# A nanobody against ribonuclease VapC

The starting design is a nanobody that sits across a largely helical face of ribonuclease VapC from Pseudomonadota.

Target sequence: MLIDTDVLIWMTRGHAAAAARLQLISPWRISAVTYIELVQGCRDKQELKRIKQGLAQCDTCIVPVTASISARAMDLVDIYALSHNMQLGDALIAATALEHGNTVLTANAKHFGPVDGLRIELFTP

Starting nanobody: QLQLVESGGGLVQAGGSMRLSCAASRNINNNEIGWHRQAPGKQRELVAKILYESTDYADSVKGRFTISRDNTKNTVYLQMNSLKVEDTAVYYCAAWNLLSEPEYWGQGTQVTVSS

Numbering runs sequentially along each chain, without an antibody scheme. From CDR1, N30 rests on target I9 and E32 forms a salt bridge with target R13. From CDR2, L51, Y52 and S54 cover the patch around target I9 and W10. In CDR3, W96 lies against target R13, while residues 97 to 100 reach toward the target segment from L38 to I51.

All structures here are predicted, and every verdict on binding is computed from their interfaces rather than measured. Each round mutates the baseline, meaning the best design so far.

## The CDR3 pocket and the CDR2 patch

In the first round, with L98N, the binder is predicted to bind the target far less tightly. L98 occupies a pocket lined by target T12, L38, G41, C42 and I51, and the variant has no reliable placement. Asparagine is smaller and more polar, so it probably fills this space poorly while paying to shed water.

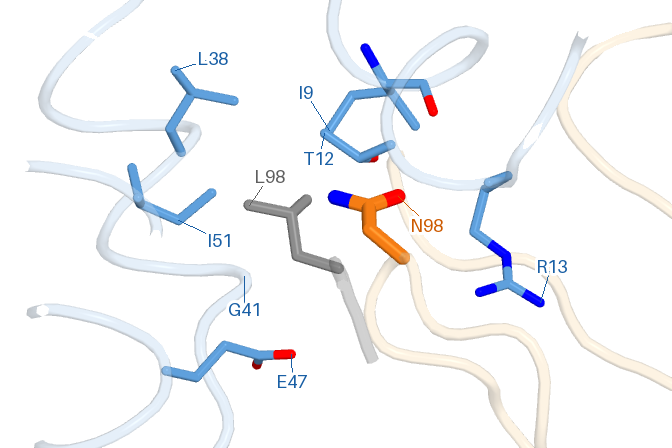
L98N overlaid on the earlier pose near target T12, L38, G41 and I51, with the old side chain gray, the new one orange and target residues blue. Dashes in these pictures mark polar contacts in a single prediction; the text counts only contacts that most of the models share.

If the binder takes on S54D/N97G, its predicted engagement with the target is severely impaired. S54 normally leans on target W10, while N97 touches target R43 and makes a backbone hydrogen bond to target R13. The variant does not dock convincingly, and this round alone cannot say which mutation is responsible.

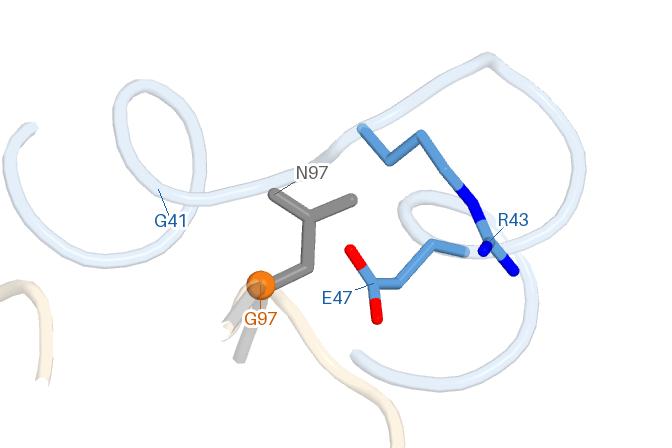
N97G overlaid on the earlier pose, beside target G41, R43 and E47.

N30I/L51D/L98Y/Y104F is expected to strongly disfavor complex formation. Y104 has no steady contact to lose, but N30 and L51 both cover target I9, and L98 fills the pocket. No dependable pose emerges. A carboxylate against a nonpolar patch and an oversized ring in the pocket are both plausible causes.

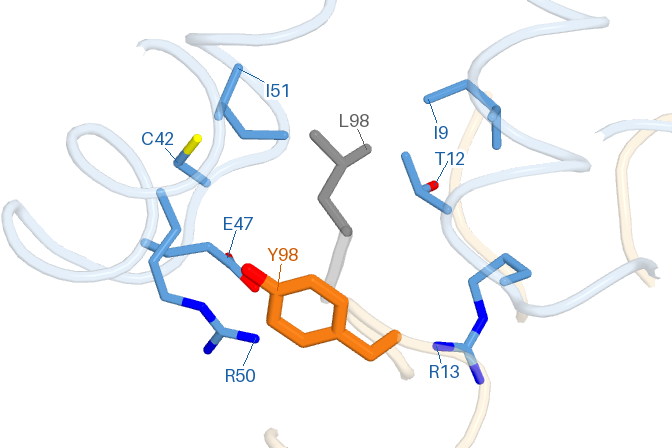
L98Y overlaid on the earlier pose, among target T12, C42, E47 and I51.

In the W96Q variant, modelled recognition of the target is far poorer than in the baseline. The indole lies against target R13, and with glutamine the binder no longer settles into a clear position. A broad aromatic face suits arginine, offering stacking and cation–π attraction that a small amide probably cannot replace.

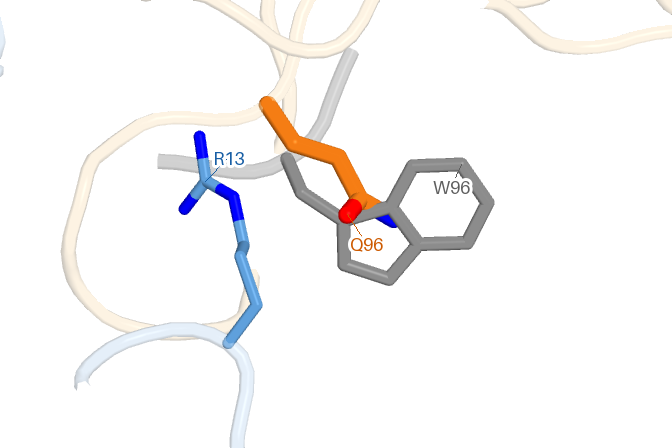
W96Q beside target R13.

If the binder is given L51V, it is predicted to bind the target much worse. L51 spans target I9 and W10, whereas the variant cannot be placed with confidence. Valine is still hydrophobic, so I suspect its shorter reach and earlier branching are the trouble.

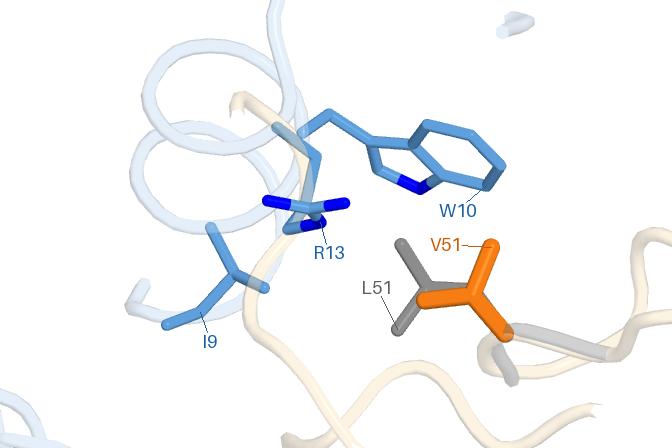
L51V overlaid on the earlier pose, facing target I9, W10 and R13.

## The charged rim

With N29R/E53D, the modelled binder appears to bind about as tightly as before. R29 forms salt bridges with target E37 and D90, where asparagine had no steady partner. D53 pairs with target K110, which E53 only grazed. Binder S100 loses its hydrogen bond to target R43, however, and exposed ion pairs often yield little net energy. The starting design remains the baseline.

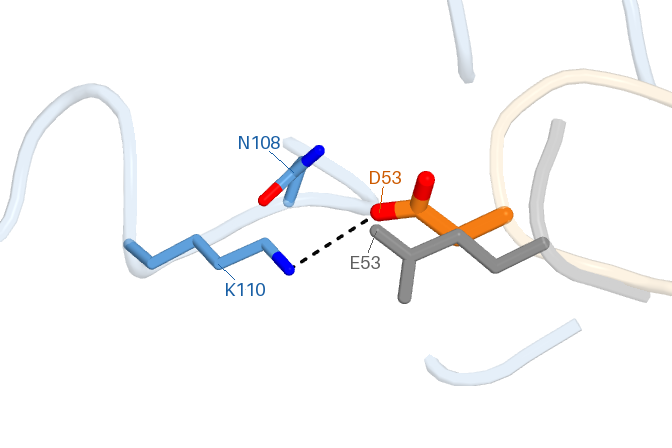
E53D near target N108 and K110.

## The CDR3 tip

N97G on its own is predicted to favor complex formation, and it joins the baseline. The contacts do not explain this: glycine only brushes target R13, G41 and E47, giving up asparagine's firmer interactions, and binder L98 loses touch with target T12. Perhaps glycine lets the loop turn with less strain. The result also points to S54D as the liability in the earlier pair.

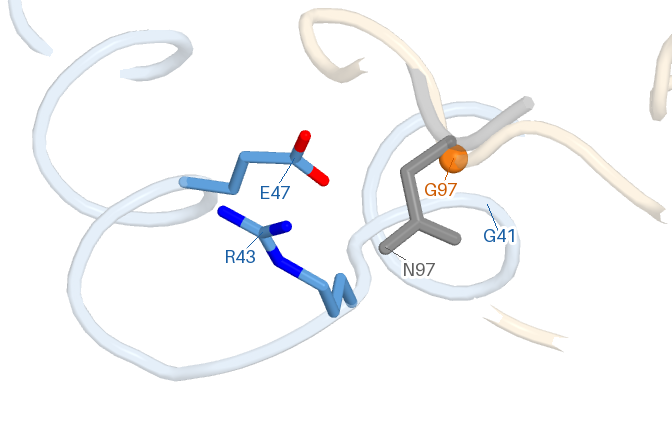
N97G with target G41, R43 and E47.

In the L98H/S100G variant, predicted recognition improves over the baseline, and both mutations are kept. Leucine touched target L38, G41, C42 and I51; histidine sits against target T12, E47 and I51, with a backbone hydrogen bond to E47. G100 gives up serine's backbone bonds to target R13 and E47, while binder N31 and A95 pick up target G41 and R43, respectively. The loop seems to reseat, and neither mutation can be credited alone.

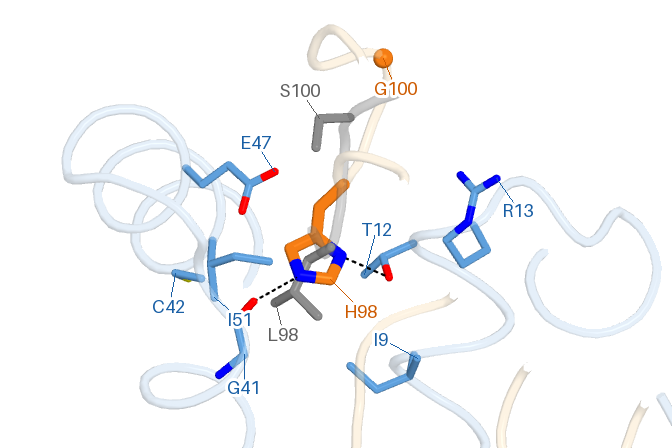
L98H/S100G among target T12, R13, G41, E47 and I51.

Given L99F, the binder is expected to bind better, and this becomes the baseline. Leucine at this stage contacts only target T12. Phenylalanine spreads over target T12, E47, R50 and I51, and its backbone bonds to target R43 and E47. The larger ring probably covers the nonpolar parts of those side chains more fully. Binder H98 gains target L38 and binder E103 settles against target R43, although binder R26, N31 and A95 lose contacts.

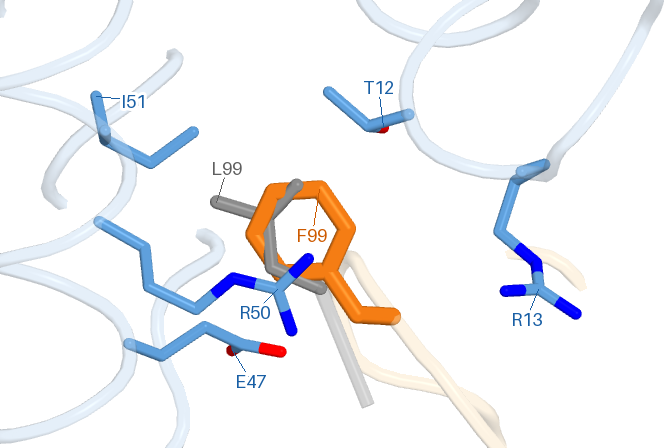
L99F with the old binder overlaid on the new pose, near target T12, E47, R50 and I51.

## The flanks of CDR3 and the neighboring loops

If the binder takes on N31R/E103D, its computed engagement is enhanced, and both mutations carry forward. N31 hardly reached target G41, whereas R31 lies against it and hydrogen-bonds to the backbone of target Q40. D103 keeps the salt bridge with target R43 but sits near the like charge of target E47. Arginine's reach looks the likelier benefit, though this round does not isolate it.

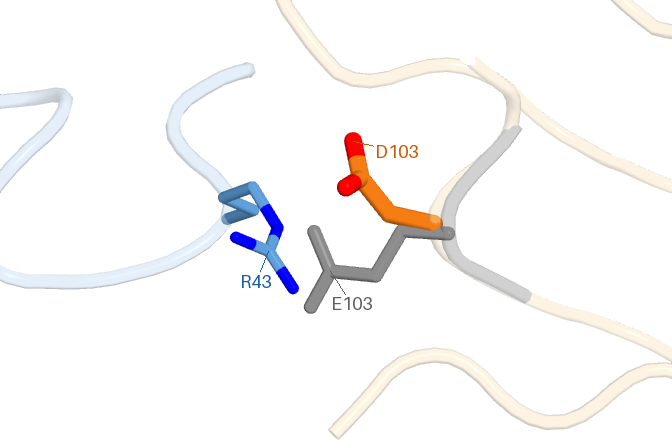
E103D beside target R43.

N29R/Y52F/E53D/D103Y is predicted to favor complex formation, giving a new baseline. R29 and D53, at previously idle positions, form salt bridges with target D90 and K110. F52 covers target D6, I9 and W10 as tyrosine did, and Y103 stays against target R43 without the salt bridge. Since N29R/E53D made little difference earlier, either the aromatic mutations supply the gain or the rim charges matter more with the remodelled CDR3.

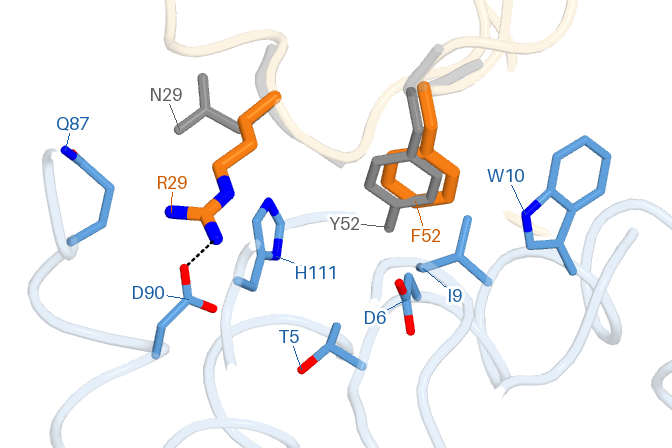
Y52F and N29R with target D6, I9, W10 and D90.

In the R31N/F52Y/S54V/W96Y variant, predicted recognition is poorer than in the baseline. Positions 52, 54 and 96 keep their partners, and N31 retains the hydrogen bond to the backbone of target G41 but no longer packs there. Binder R29 also loses target D90. New backbone hydrogen bonds elsewhere apparently fail to compensate.

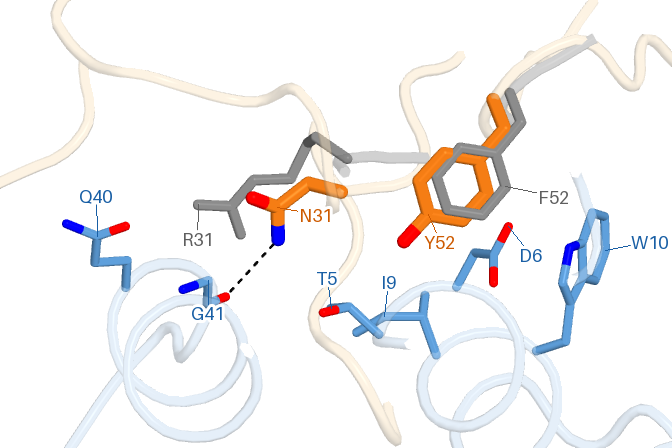
F52Y and R31N with target D6, I9, W10, Q40 and G41.

With W96Y alone, the binder is predicted to bind far less tightly. Tyrosine only skims target R13, and binder R31 lets go of target G41. Together with W96Q, this suggests that the site needs the full breadth of an indole. Y96 did stay against that arginine in the previous round, where the loss was milder, so its surroundings seem to affect the cost.

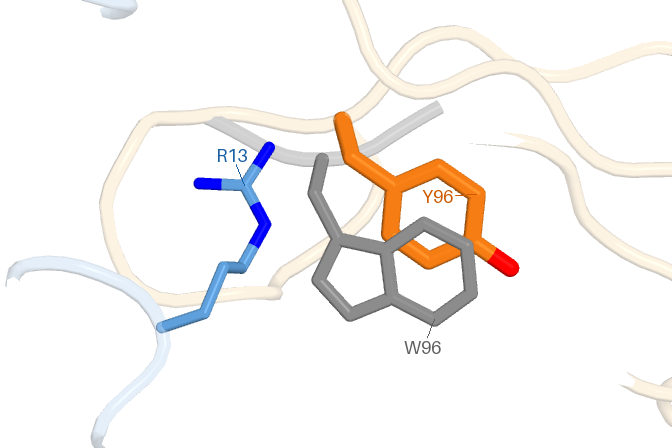
W96Y beside target R13.

## Around the pocket and the aromatic contacts

If the binder is given F99K/Y103W, it is expected to bind much worse. W103 rests on target R43 as tyrosine did, but K99 makes only backbone hydrogen bonds, losing the ring's packing against target T12, E47, R50 and I51. That uncovered surface is the likelier cause, although the two mutations are not separated.

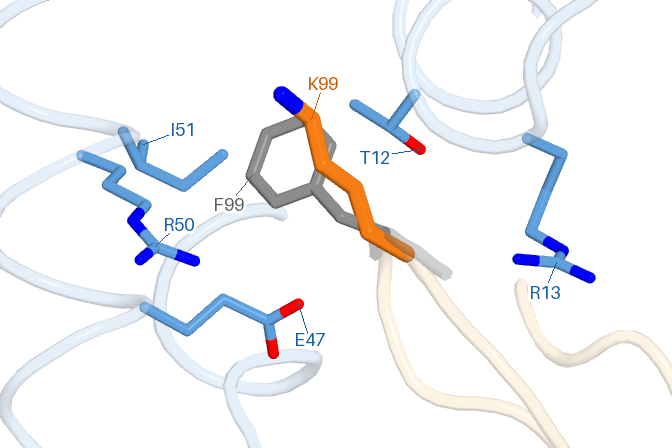
F99K near target T12, E47, R50 and I51.

When the binder takes on I33M/H98L/F99L/Y103D, its modelled engagement is badly impaired. M33, like isoleucine, makes no steady contact, and D103 restores the salt bridge with target R43. L98 fills the pocket but lacks the side-chain hydrogen bonds that H98 now makes to target T12 and the backbone of target L38. L99 falls short of target I51, and binder R31 loses target G41. Several losses probably add up.

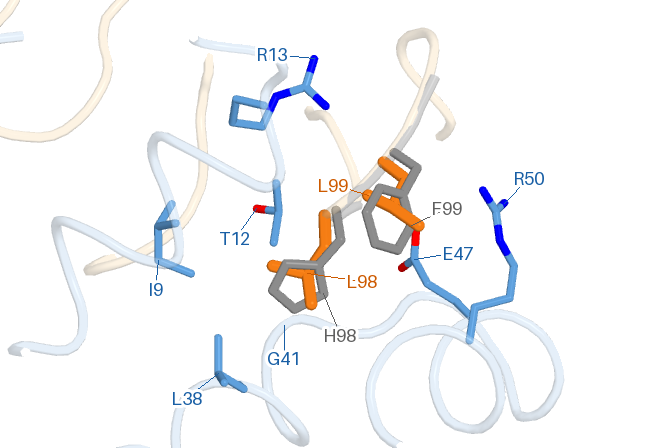
H98L/F99L among target T12, L38, G41, E47 and R50.

F52L is predicted to disfavor complex formation. Leucine still touches target D6 and W10 but misses target I9, which suggests that a ring is better able to span this patch.

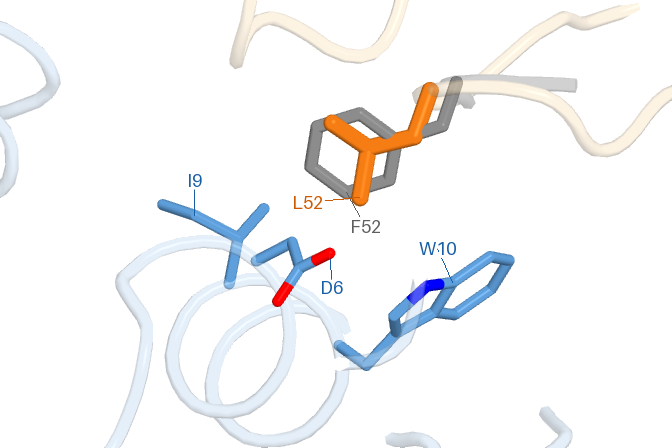
F52L against target D6, I9 and W10.

In the S54E/G97K/F99E/Y103W variant, computed recognition is far poorer than in the baseline. No trustworthy pose remains, so I can only reason from the old contacts. Carboxylates replace a serine against target W10 and a ring against acidic target E47, while lysine enters where glycine skirts target R13 and R43. Any of these could hurt, as could the larger ring at binder position 103.

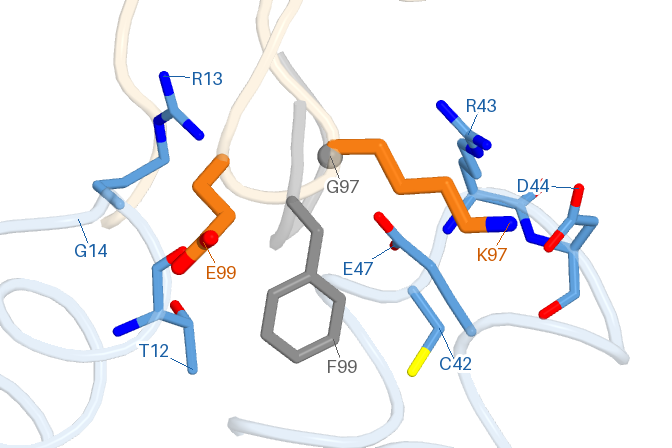
F99E and G97K overlaid on the earlier pose, near target T12, R13, R43 and E47.

Given H98I, the binder is predicted to bind much worse. Isoleucine still contacts much of the pocket, but it loses target I51 and histidine's side-chain hydrogen bonds. Binder R31, L51 and F99 also lose interactions. Since leucine holds a pose here without those bonds, isoleucine's β-branched shape may be part of the problem.

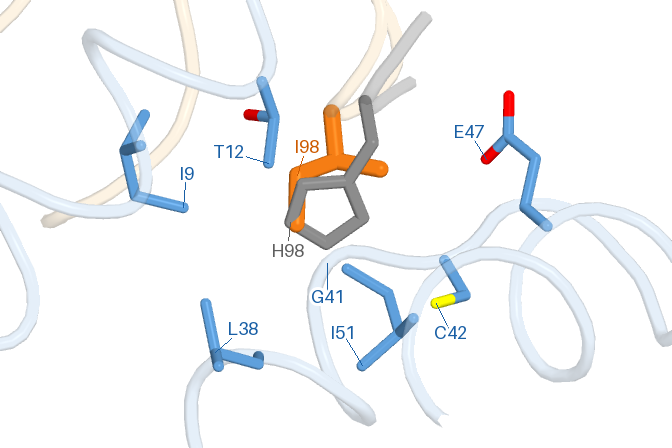
H98I among target I9, T12, L38, G41, C42, E47 and I51.

## The whole interface

The best design is the baseline reached with N29R/Y52F/E53D/D103Y. It differs from the start by N29R/N31R/Y52F/E53D/N97G/L98H/L99F/S100G/E103Y, has a confidently modelled interface and is predicted to bind far better.

Final nanobody: QLQLVESGGGLVQAGGSMRLSCAASRNIRNREIGWHRQAPGKQRELVAKILFDSTDYADSVKGRFTISRDNTKNTVYLQMNSLKVEDTAVYYCAAWGHFGEPYYWGQGTQVTVSS

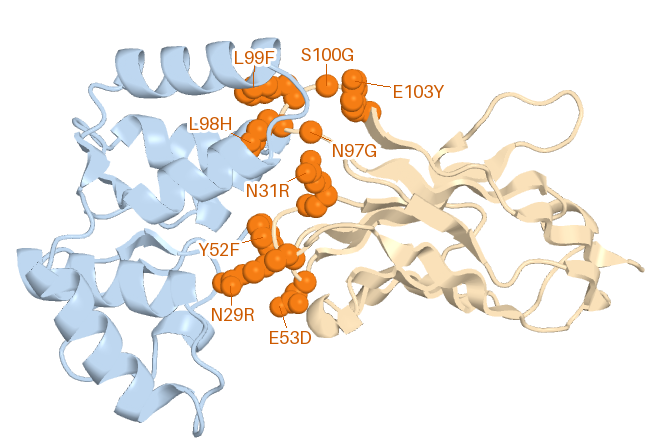
The final complex, with the target pale blue, the binder pale orange and side chains that differ from the start as orange spheres.

For this face of VapC, the predictions favor a closely fitted CDR3. That means tryptophan at binder position 96 against target R13, histidine at 98 to fill and hydrogen-bond within the pocket at target T12 and L38, and phenylalanine at 99 over target E47, R50 and I51. Glycine is favored at 97 and accompanies the gain at 100. Over target I9 and W10, they favor leucine at binder position 51 and an aromatic ring at 52. Around the edge, the best design pairs binder R29, E32 and D53 with opposite charges and lays R31 on target G41 and Y103 on target R43, though none of these is tested alone.

The predictions argue against smaller side chains at 51, 52 and 96, against asparagine or isoleucine at 98 and, less directly, against acids at 54 or either charge at 99. At the central positions, even a chemically similar replacement can be costly when its shape differs.